# Mutating an antibody Fv against a cyanobacterial EthD family reductase

The target is an EthD family reductase from unclassified Cyanobacteriota.

Target sequence: MTVSFFAIYKVPADKAVFDAHYFGTHRQLAQAIPGLLDYRINRVVASQMGESDLHMIVELVFESHSALKAAMASPQAKVAAQDVLKFGGEVVRFYVTEPASGPVI

Starting Fv, numbered sequentially along each chain: VH: QVQLVQSGAEVKKPGSSVKVSCKASGDTYRVFSISWVRQAPGQGLEWMGGINLLLGDINYAPKFQDTVTITADKSTNTVYMEMRSLRSEDTAVYYCASSNSIVSLYGGLAPWGQGTLVTVSS VL: QSALTQPASVSGSPGQSITISCTGTSSDMGDDSYVSWYQQHPGKAPKLMIFDNSKRASGVSNRFSGSKSGNTASLTISGLQVEDEADYYCSSSKSSSSILVFGGGTKLTVL

This is the structural model for those sequences.
């Protein structure tokens, strides 16, 4: 059963500065995290009314909780976490999820 | 804003155990970790251990690994520290504190609870 | 014995600058460690002053500054004031070991 680590970013003070750093620097650092099965970067392009309060939704997929814990203890994850502070520390939230399976409403 | 409120002072006999609570309130989604730190009368600060609230990992200082258990109850936003086999030298103020940093897990402790005095005497 | 070494006491006069040192081994204070500094007045919980080696905590006066070079960290207090008289503790945290250690503490006296 895979697990996902989400980094969800609210709208930053300057979207262009955020995006330039994310795609110019951070993405390569996150890609280096060991045990990644998939890395999904989703720009928020629409919301129900007005401008969205979210800017970007990022998902890192791992094969298990153990793989996620090992990945987050790695030097590469430490470097990625330090880099988040440079562009997104005030707006980021983290979540760990499991796939819902079986009859889910 | 996060606030940490601890349970009240306790008086215990040697050989018994104590369980101190630390309840988080306010913007609790910002609490990344909770540490337990003790201070014996007239002495310095001593880190006992902590819990990573996102991943569930619990880490102990080697000195406390066999006598301290840290647990969390997410339904009540409360973290507990239980210390067993109490000795008179375990008389101290016990603090809980939250991390102010996402990079160092337990670094940058703020805010702190008000402290819980545990007195161990016969 | 504390993992990090601090002087037992330091003193200064109002308006002066003072520095408190914090030294450890490479395993406690090496390149992957993050130093914090705490102020504690008698009967109170510690207050975070500096974190991540040099970042000032919210609401802390710019008279307080921190630095780290090699295995030694320093807290500098400029424009010393009577209310700065307190105990000061350094700490070091490593994400690789998931351990926090404190220094033995320094009593600052303002004369």
């Amino acid at each position: 059963m895979t697990v996902s680590f989400f980094a969800i970013y609210k709208v930053p003070a300057d979207k262009a500065v955020f995006d330039a750093h994310y795609f110019g620097t951070h993405r390569q650092l996150a890609q280096a995290i060991p045990g990644l099965l998939d890395y999904r970067i989703n720009r928020v392009v629409a919301s129900q009314m007005g401008e969205s309060d979210l800017h970007m939704i990022v998902e890192l997929v791992f094969e298990s909780h153990s793989a996620l814990k090992a990945a987050m203890a790695s030097p590469q994850a430490k470097v990625a976490a330090q880099d988040v502070l440079k562009f997104g520390g005030e707006v980021v939230r983290f979540y760990v999820t499991e796939p819902a399976s079986g009859p889910v409403i | 804003q996060v606030q940490l409120v601890q349970s009240g002072a306790e008086v215990k006999k040697p050989g018994s155990s104590v369980k101190v609570s630390c309840k988080a309130s306010g913007d609790t989604y910002r609490v990344f970790s909770i540490s337990w730190v003790r201070q014996a009368p007239g002495q310095g600060l001593e880190w006992m251990g902590g819990i990573n609230l996102l991943l569930g990992d619990i880490n102990y200082a080697p000195k406390f690994q066999d006598t301290v258990t840290i647990t969390a109850d997410k339904s009540t936003n409360t973290v507990y520290m239980e210390m067993r086999s109490l000795r008179s030298e375990d008389t101290a103020v016990y603090y809980c504190a939250s991390s102010n940093s996402i990079v160092s897990l337990y670094g940058g402790l703020a805010p702190w609870g008000q402290g819980t005095l545990v007195t161990v005497s016969s | 014995q504390s993992a990090l070494t601090q002087p037992a006491s330091v003193s200064g006069s109002p308006g002066q600058s003072i520095t408190i040192s914090c030294t450890g081994t490479s395993s406690d204070m090496g390149d992957d460690s993050y130093v914090s500094w705490y102020q504690q007045h008698p009967g109170k919980a510690p207050k975070l002053m500096i974190f991540d080696n040099s970042k000032r905590a919210s609401g802390v006066s710019n008279r307080f500054s921190g630095s780290k070079s090699g295995n030694t960290a320093s807290l500098t207090i400029s424009g010393l004031q009577v209310e700065d008289e307190a105990d000061y503790y350094c700490s070091s945290s490593k994400s690789s070991s998931s351990i926090l250690v404190f220094g033995g503490g320094t009593k600052l006296t303002v004369l």

Every structure and every effect on binding described here is computed rather than measured.

## Step 1

What happens when CDR-H2 takes the mutation heavy-chain L55M?

Result: Computed binding goes down. Heavy-chain Leu55 rests against the target's helical Leu68 and Met72, whereas the methionine variant cannot be placed reliably. Both side chains are hydrophobic, so leucine's branched shape may matter. The parent sequence, meaning the best design so far, remains the starting one.

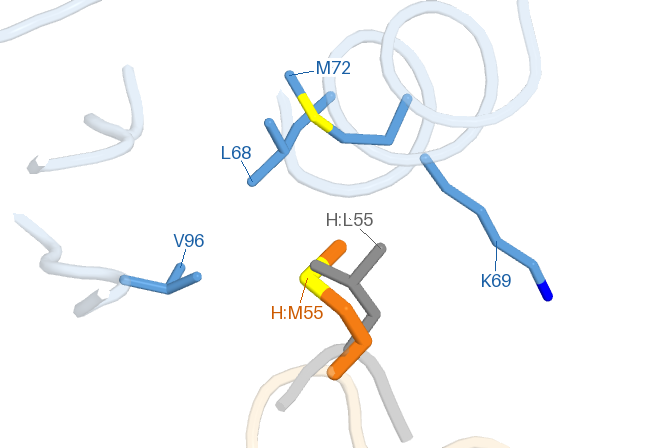
Heavy-chain L55M is shown with the old side chain in gray, the new one in orange, and target Leu68, Lys69, Met72 and Val96 in blue. In every panel, a dashed line is a polar contact in that particular model; a bond that most other predictions lack is treated as absent in the text.

## Step 2

How does heavy-chain L55I + I102W fare together with light-chain D32W?

Result: The variant underperforms in silico. In the parent sequence, heavy-chain Ile102 of CDR-H3 lies against target Leu85 and Phe94, while light-chain Asp32 of CDR-L1 has no lasting partner. The variant's binding position is uncertain. Tryptophan may be too bulky at 102, but the three effects cannot be separated.

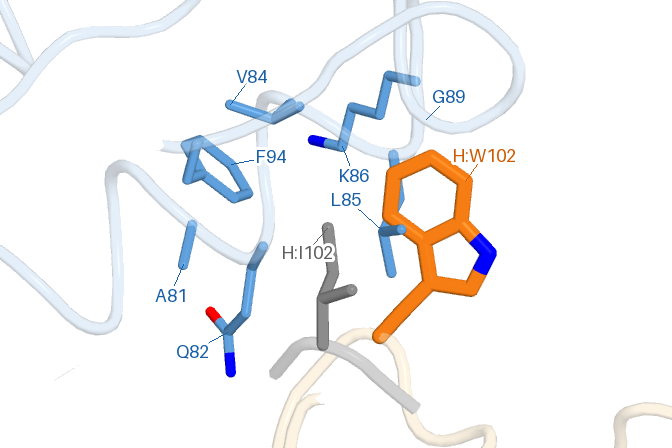
Heavy-chain I102W is overlaid on the parent complex near target Val84, Leu85 and Phe94.

## Step 3

What should we expect from heavy-chain Y29S + V103T with light-chain D32Y?

Result: This combination is predicted to bind more weakly. Heavy-chain Tyr29 in CDR-H1 leans on target Arg93 and hydrogen-bonds to it, and heavy-chain Val103 meets target Ala81, Gln82 and Leu85. No dependable arrangement emerges for the variant. Serine lacks tyrosine's ring and reach, which is one possible cause among three changes.

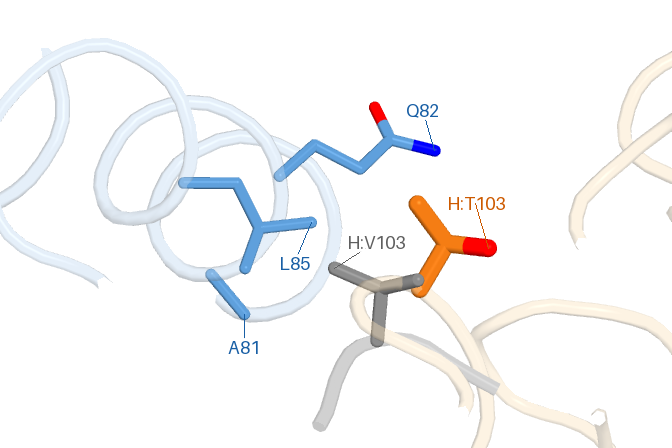
Heavy-chain V103T is superimposed on the parent complex beside target Ala81, Gln82 and Leu85.

## Step 4

What does a positive charge do in heavy-chain L55K?

Result: It is expected to reduce affinity. Leucine's contacts with target Leu68 and Met72 give way to an uncertain placement. A charged group probably suits this nonpolar patch poorly, especially with target Lys69 next door.

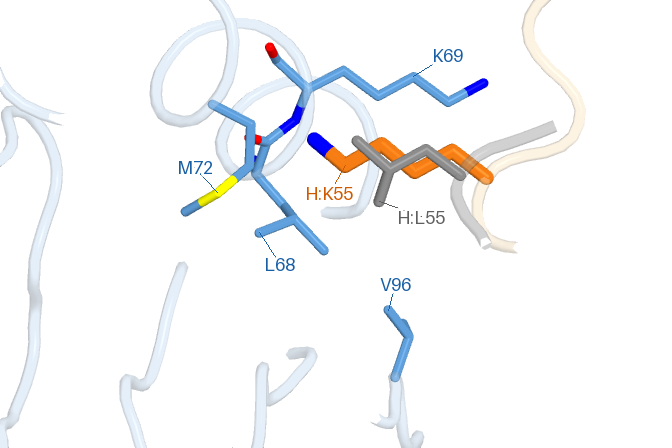
Heavy-chain L55K is laid over the parent complex among target Leu68, Lys69, Met72 and Val96.

## Step 5

How does the neighboring CDR-H2 position respond to heavy-chain L54Y?

Result: The mutation is predicted to be harmful. Heavy-chain Leu54 nestles against the target's strand residues Phe5, Phe94, Tyr95 and Val96. With tyrosine, the Fv has no clear position. Aromatic surroundings need not welcome another ring, and this site seems to prefer leucine's size and shape.

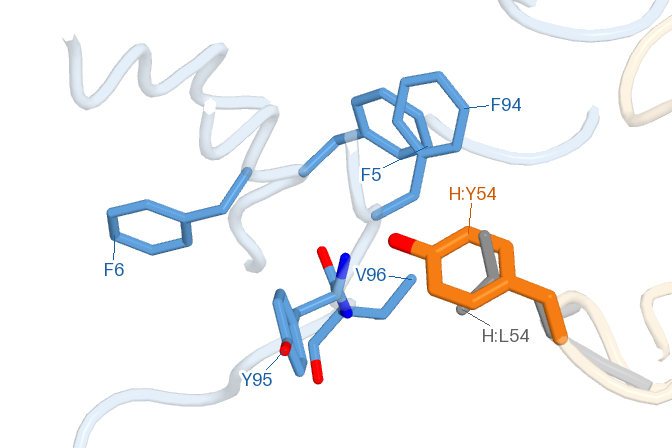
Heavy-chain L54Y is overlaid on the parent complex by target Phe5, Phe94, Tyr95 and Val96.

## Step 6

What follows from heavy-chain Y29R + L54K + V103N, one mutation in each heavy-chain CDR?

Result: Computed binding drops. The original residues touch target Arg93, the strand patch around Phe94 and the helix around Leu85, respectively, but their replacements cannot be located with confidence. Trading two hydrophobic side chains for charged or polar ones plausibly costs packing, though no single mutation can be blamed.

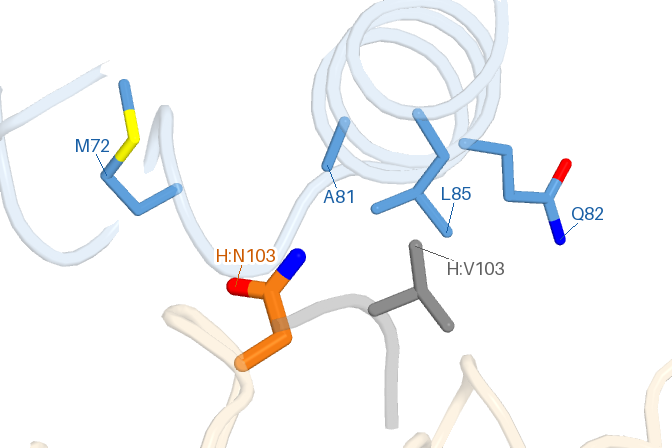
Heavy-chain V103N is mapped onto the parent complex near target Met72, Ala81, Gln82 and Leu85.

## Step 7

What does heavy-chain Y29R do by itself?

Result: It underperforms the parent sequence in silico. Tyrosine offers target Arg93 both a ring and a hydrogen bond. Arginine would bring a like charge there, although repulsion is only an inference because the variant's geometry is unresolved.

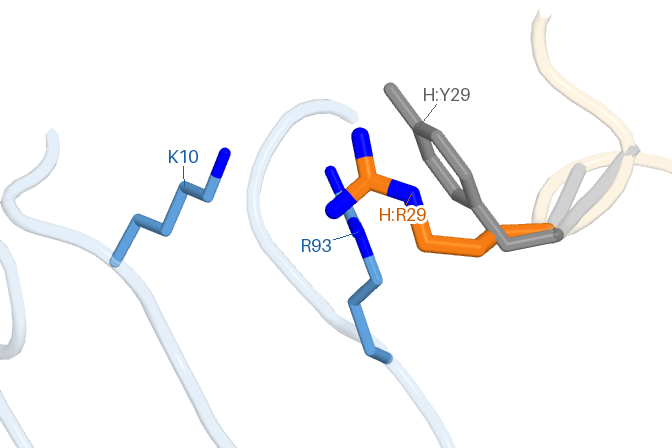
Heavy-chain Y29R is superimposed on the parent complex with target Lys10 and Arg93.

## Step 8

What happens when light-chain Y34F removes a hydroxyl from CDR-L1?

Result: The mutation is predicted to be harmless, with computed binding about level. Light-chain Tyr34 hydrogen-bonds to target Gln82, and phenylalanine simply rests against the same residue. The hydrogen bond therefore looks dispensable while the ring remains. With nothing gained, the parent sequence keeps tyrosine.

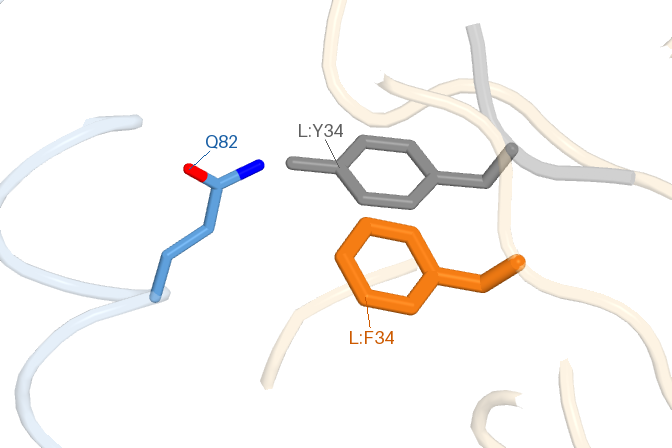
Light-chain Y34F appears beside target Gln82.

## Step 9

How does threonine compare with leucine in heavy-chain L55T?

Result: The variant is predicted to bind more weakly, and how it would sit is unclear. Threonine is shorter and more polar, so it probably cannot cover target Leu68 and Met72 as leucine does. Together with methionine and lysine, this suggests that both shape and hydrophobicity count here.

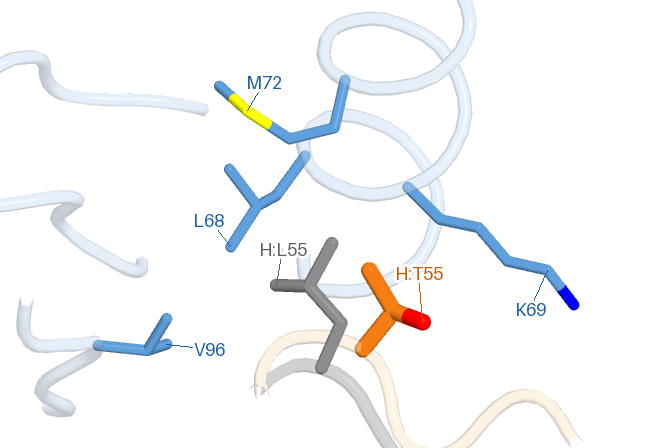
Heavy-chain L55T is drawn with target Leu68, Lys69, Met72 and Val96.

## Step 10

Where does heavy-chain Y29W + L54D + I102V take the design?

Result: These mutations are expected to reduce affinity. In the parent sequence, heavy-chain Leu54 and Ile102 share target Phe94, while heavy-chain Tyr29 engages target Arg93. The variant yields no trustworthy contacts. A carboxylate in the hydrophobic strand patch is a reasonable suspect, but the larger ring and shorter valine could also contribute.

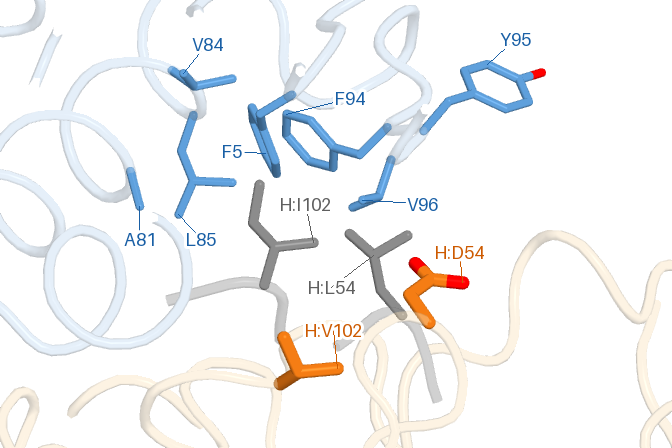
Heavy-chain L54D + I102V is overlaid on the parent complex near target Phe5, Leu85, Phe94 and Val96.

## Step 11

What about lysine in CDR-L1, through light-chain Y34K?

Result: Computed binding falls. Tyrosine's hydrogen bond partner is target Gln82, but no partner can safely be assigned to lysine. Since phenylalanine is tolerated, losing the ring or adding a positive charge is a likelier cause than losing the hydroxyl.

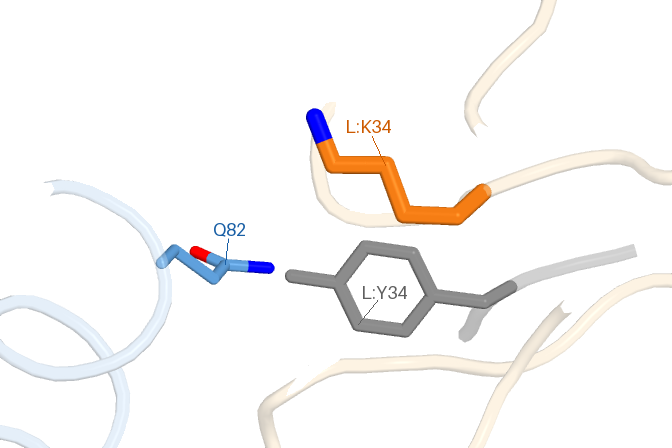
Light-chain Y34K is shown next to target Gln82.

## Step 12

What comes of pairing heavy-chain L55A with light-chain D32R + Y34R?

Result: The set is predicted to be harmful, and the complex is poorly defined. Alanine lacks most of the side chain that meets target Leu68 and Met72. In CDR-L1, arginines replace the ring that faces target Gln82 and an aspartate with no regular contact. Lost packing and added charge are both plausible causes.

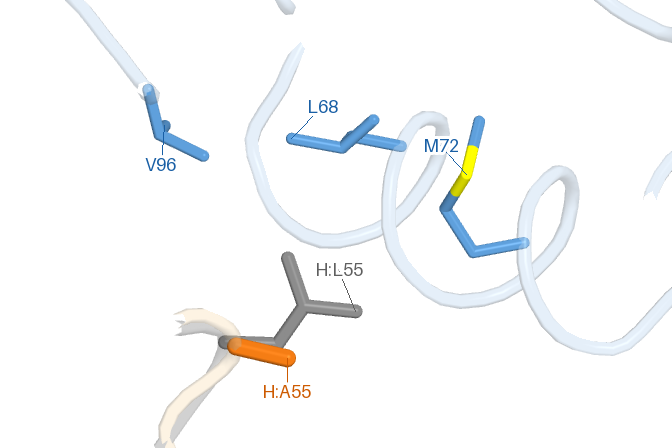
Heavy-chain L55A is laid over the parent complex by target Leu68, Met72 and Val96.

## Step 13

How do three conservative mutations fare, heavy-chain L54I + D57E with light-chain D32N?

Result: Together they underperform in silico. Heavy-chain Asp57 in CDR-H2 touches target Lys69 and forms a salt bridge with it. Glutamate keeps the charge but adds length, while isoleucine moves the branch point beside target Phe94. Precise geometry may matter, but the variant has no reliable structure to confirm it. The starting design is still the parent sequence.

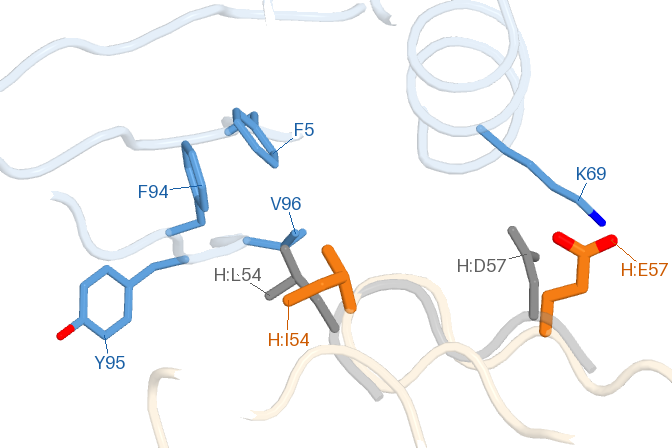
Heavy-chain L54I + D57E appears with target Phe5, Lys69, Phe94, Tyr95 and Val96.

## Step 14

What happens when heavy-chain G56D adds an acidic side chain to CDR-H2?

Result: Computed binding goes up, and this variant becomes the parent sequence. Neither glycine nor aspartate keeps contact with the target, so local contacts do not explain the gain. Elsewhere, light-chain Asp52 in CDR-L2 gains a salt bridge to target Lys78. The mutation may act indirectly, by altering the loop or how the Fv sits.

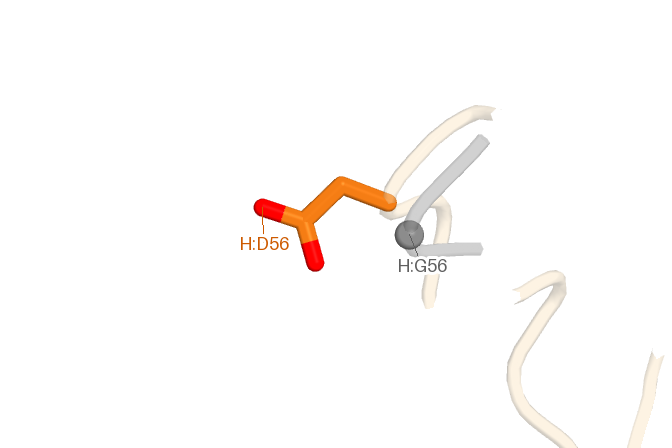
Heavy-chain G56D is shown with no target residue near enough to draw.

## Step 15

What should we expect from heavy-chain N52Y + S104L with light-chain S93D?

Result: This variant is predicted to bind far more tightly, and all three mutations join the parent sequence. In CDR-H3, heavy-chain Ser104 only grazes target Lys78. Leucine instead lies against target Lys69, Met72 and Ala73, and its backbone hydrogen-bonds to the backbone of Met72. Heavy-chain Ile102 also picks up target Val84.

Heavy-chain Tyr52 just brushes target Met72, where asparagine has no lasting contact, and light-chain position 93 has no steady partner before or after. New nonpolar packing along the helix is the most visible explanation, although leucine is not tested alone.

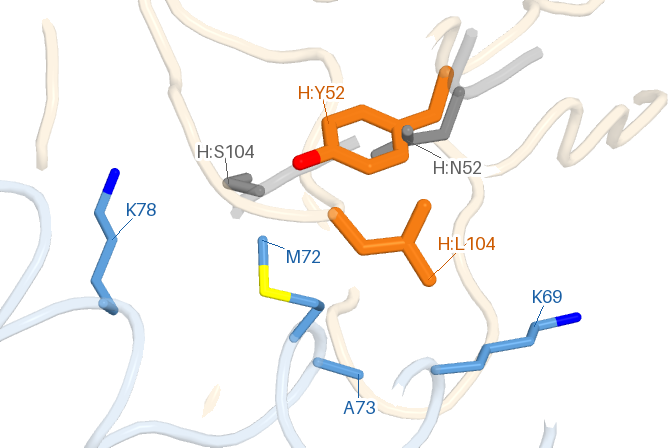
Heavy-chain S104L + N52Y is drawn with target Lys69, Met72, Ala73 and Lys78.

## Step 16

How does this parent sequence respond to heavy-chain Y52F + D57Y + L104V?

Result: Computed binding goes down sharply, so none of these is kept. Heavy-chain Tyr57 loses aspartate's salt bridge and packing with target Lys69. Heavy-chain Val104 retains only target Met72, without the backbone hydrogen bond, and heavy-chain Phe52 loses its faint touch on that residue.

Heavy-chain Val103 also parts from target Met72, and the salt bridge between light-chain Asp52 and target Lys78 disappears. The hold on the helical surface seems to loosen broadly, with each mutation's share unknown.

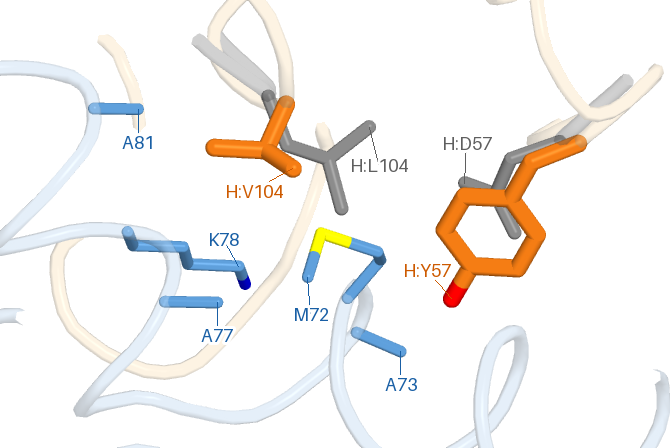
Heavy-chain L104V + D57Y is shown near target Met72, Ala73, Ala77 and Lys78, with the parent Fv overlaid on the variant's position.

## Step 17

What does reworking CDR-H3 with heavy-chain S101E + V103T + Y106G do?

Result: It is expected to enhance affinity greatly, and all three mutations are carried forward. Where heavy-chain Ser101 scarcely reaches target Lys78, the longer, negatively charged glutamate forms a salt bridge. Heavy-chain Val103 by now sits against target Met72, Ala77 and Lys78, and the similarly shaped threonine keeps those contacts. Heavy-chain Gly106 skims target Lys78, whereas tyrosine has no stable contact.

Heavy-chain Leu105 gains packing on target Ala73 and Ser74 and a backbone hydrogen bond to Lys78, perhaps because the adjacent glycine lets the loop settle. Meanwhile, heavy-chain Leu55 loses target Met72 and heavy-chain Ile102 loses target Val84. The credit belongs to the set. V103T also appears in the underperforming step 3, which shows how little a combination reveals about one member.

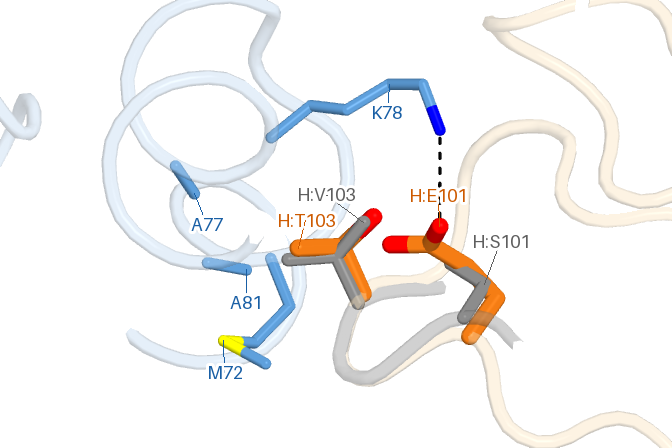
Heavy-chain V103T + S101E appears with target Met72, Ala77, Lys78 and Ala81.

## What this target wants from a binder

The best design overall comes from step 17 and far outperforms the start in silico. It carries heavy-chain N52Y + G56D + S101E + V103T + S104L + Y106G and light-chain S93D.

Final sequence: VH: QVQLVQSGAEVKKPGSSVKVSCKASGDTYRVFSISWVRQAPGQGLEWMGGIYLLLDDINYAPKFQDTVTITADKSTNTVYMEMRSLRSEDTAVYYCASSNEITLLGGGLAPWGQGTLVTVSS VL: QSALTQPASVSGSPGQSITISCTGTSSDMGDDSYVSWYQQHPGKAPKLMIFDNSKRASGVSNRFSGSKSGNTASLTISGLQVEDEADYYCSSDKSSSSILVFGGGTKLTVL

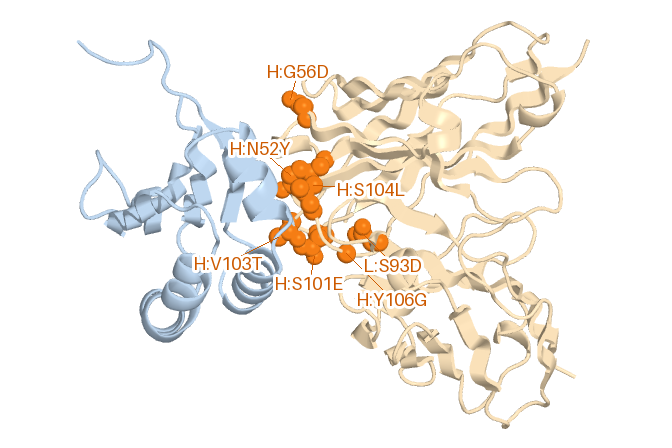
The whole final complex shows the target in pale blue, the binder in pale orange, and side chains that differ from the start as orange spheres.

The predictions favor an interface centered on branched aliphatic side chains. Heavy-chain Leu54 covers target Phe5, Phe94 and Val96, while heavy-chain Leu55 meets target Leu68 and Lys69. Heavy-chain Ile102 spans target Ala81, Leu85 and Phe94, the last of which also meets the ring of heavy-chain Phe32. Heavy-chain Thr103, Leu104 and Leu105 follow the target surface from Lys69 to Lys78, with both leucines adding backbone hydrogen bonds.

Around this center, the predictions favor acidic partners for the target's lysines: heavy-chain Asp57 for Lys69, and heavy-chain Glu101 and light-chain Asp52 for Lys78. Heavy-chain Asp56 appears to help indirectly. In the final complex, heavy-chain Arg30 pairs with target Glu90, heavy-chain Tyr29 rests on target Arg93, and light-chain Tyr34 rests on target Lys78.

The single mutations argue against tyrosine at heavy-chain 54, against methionine, lysine or threonine at heavy-chain 55, and against a positive charge in place of the ring at heavy-chain 29 or light-chain 34. Evidence against shortening heavy-chain Leu104 or removing the charge of heavy-chain Asp57 comes only from a combination. Overall, the predictions favor keeping the CDR-H2 leucines, packing CDR-H3 along the helical surface, and offering negative charge to target Lys69 and Lys78.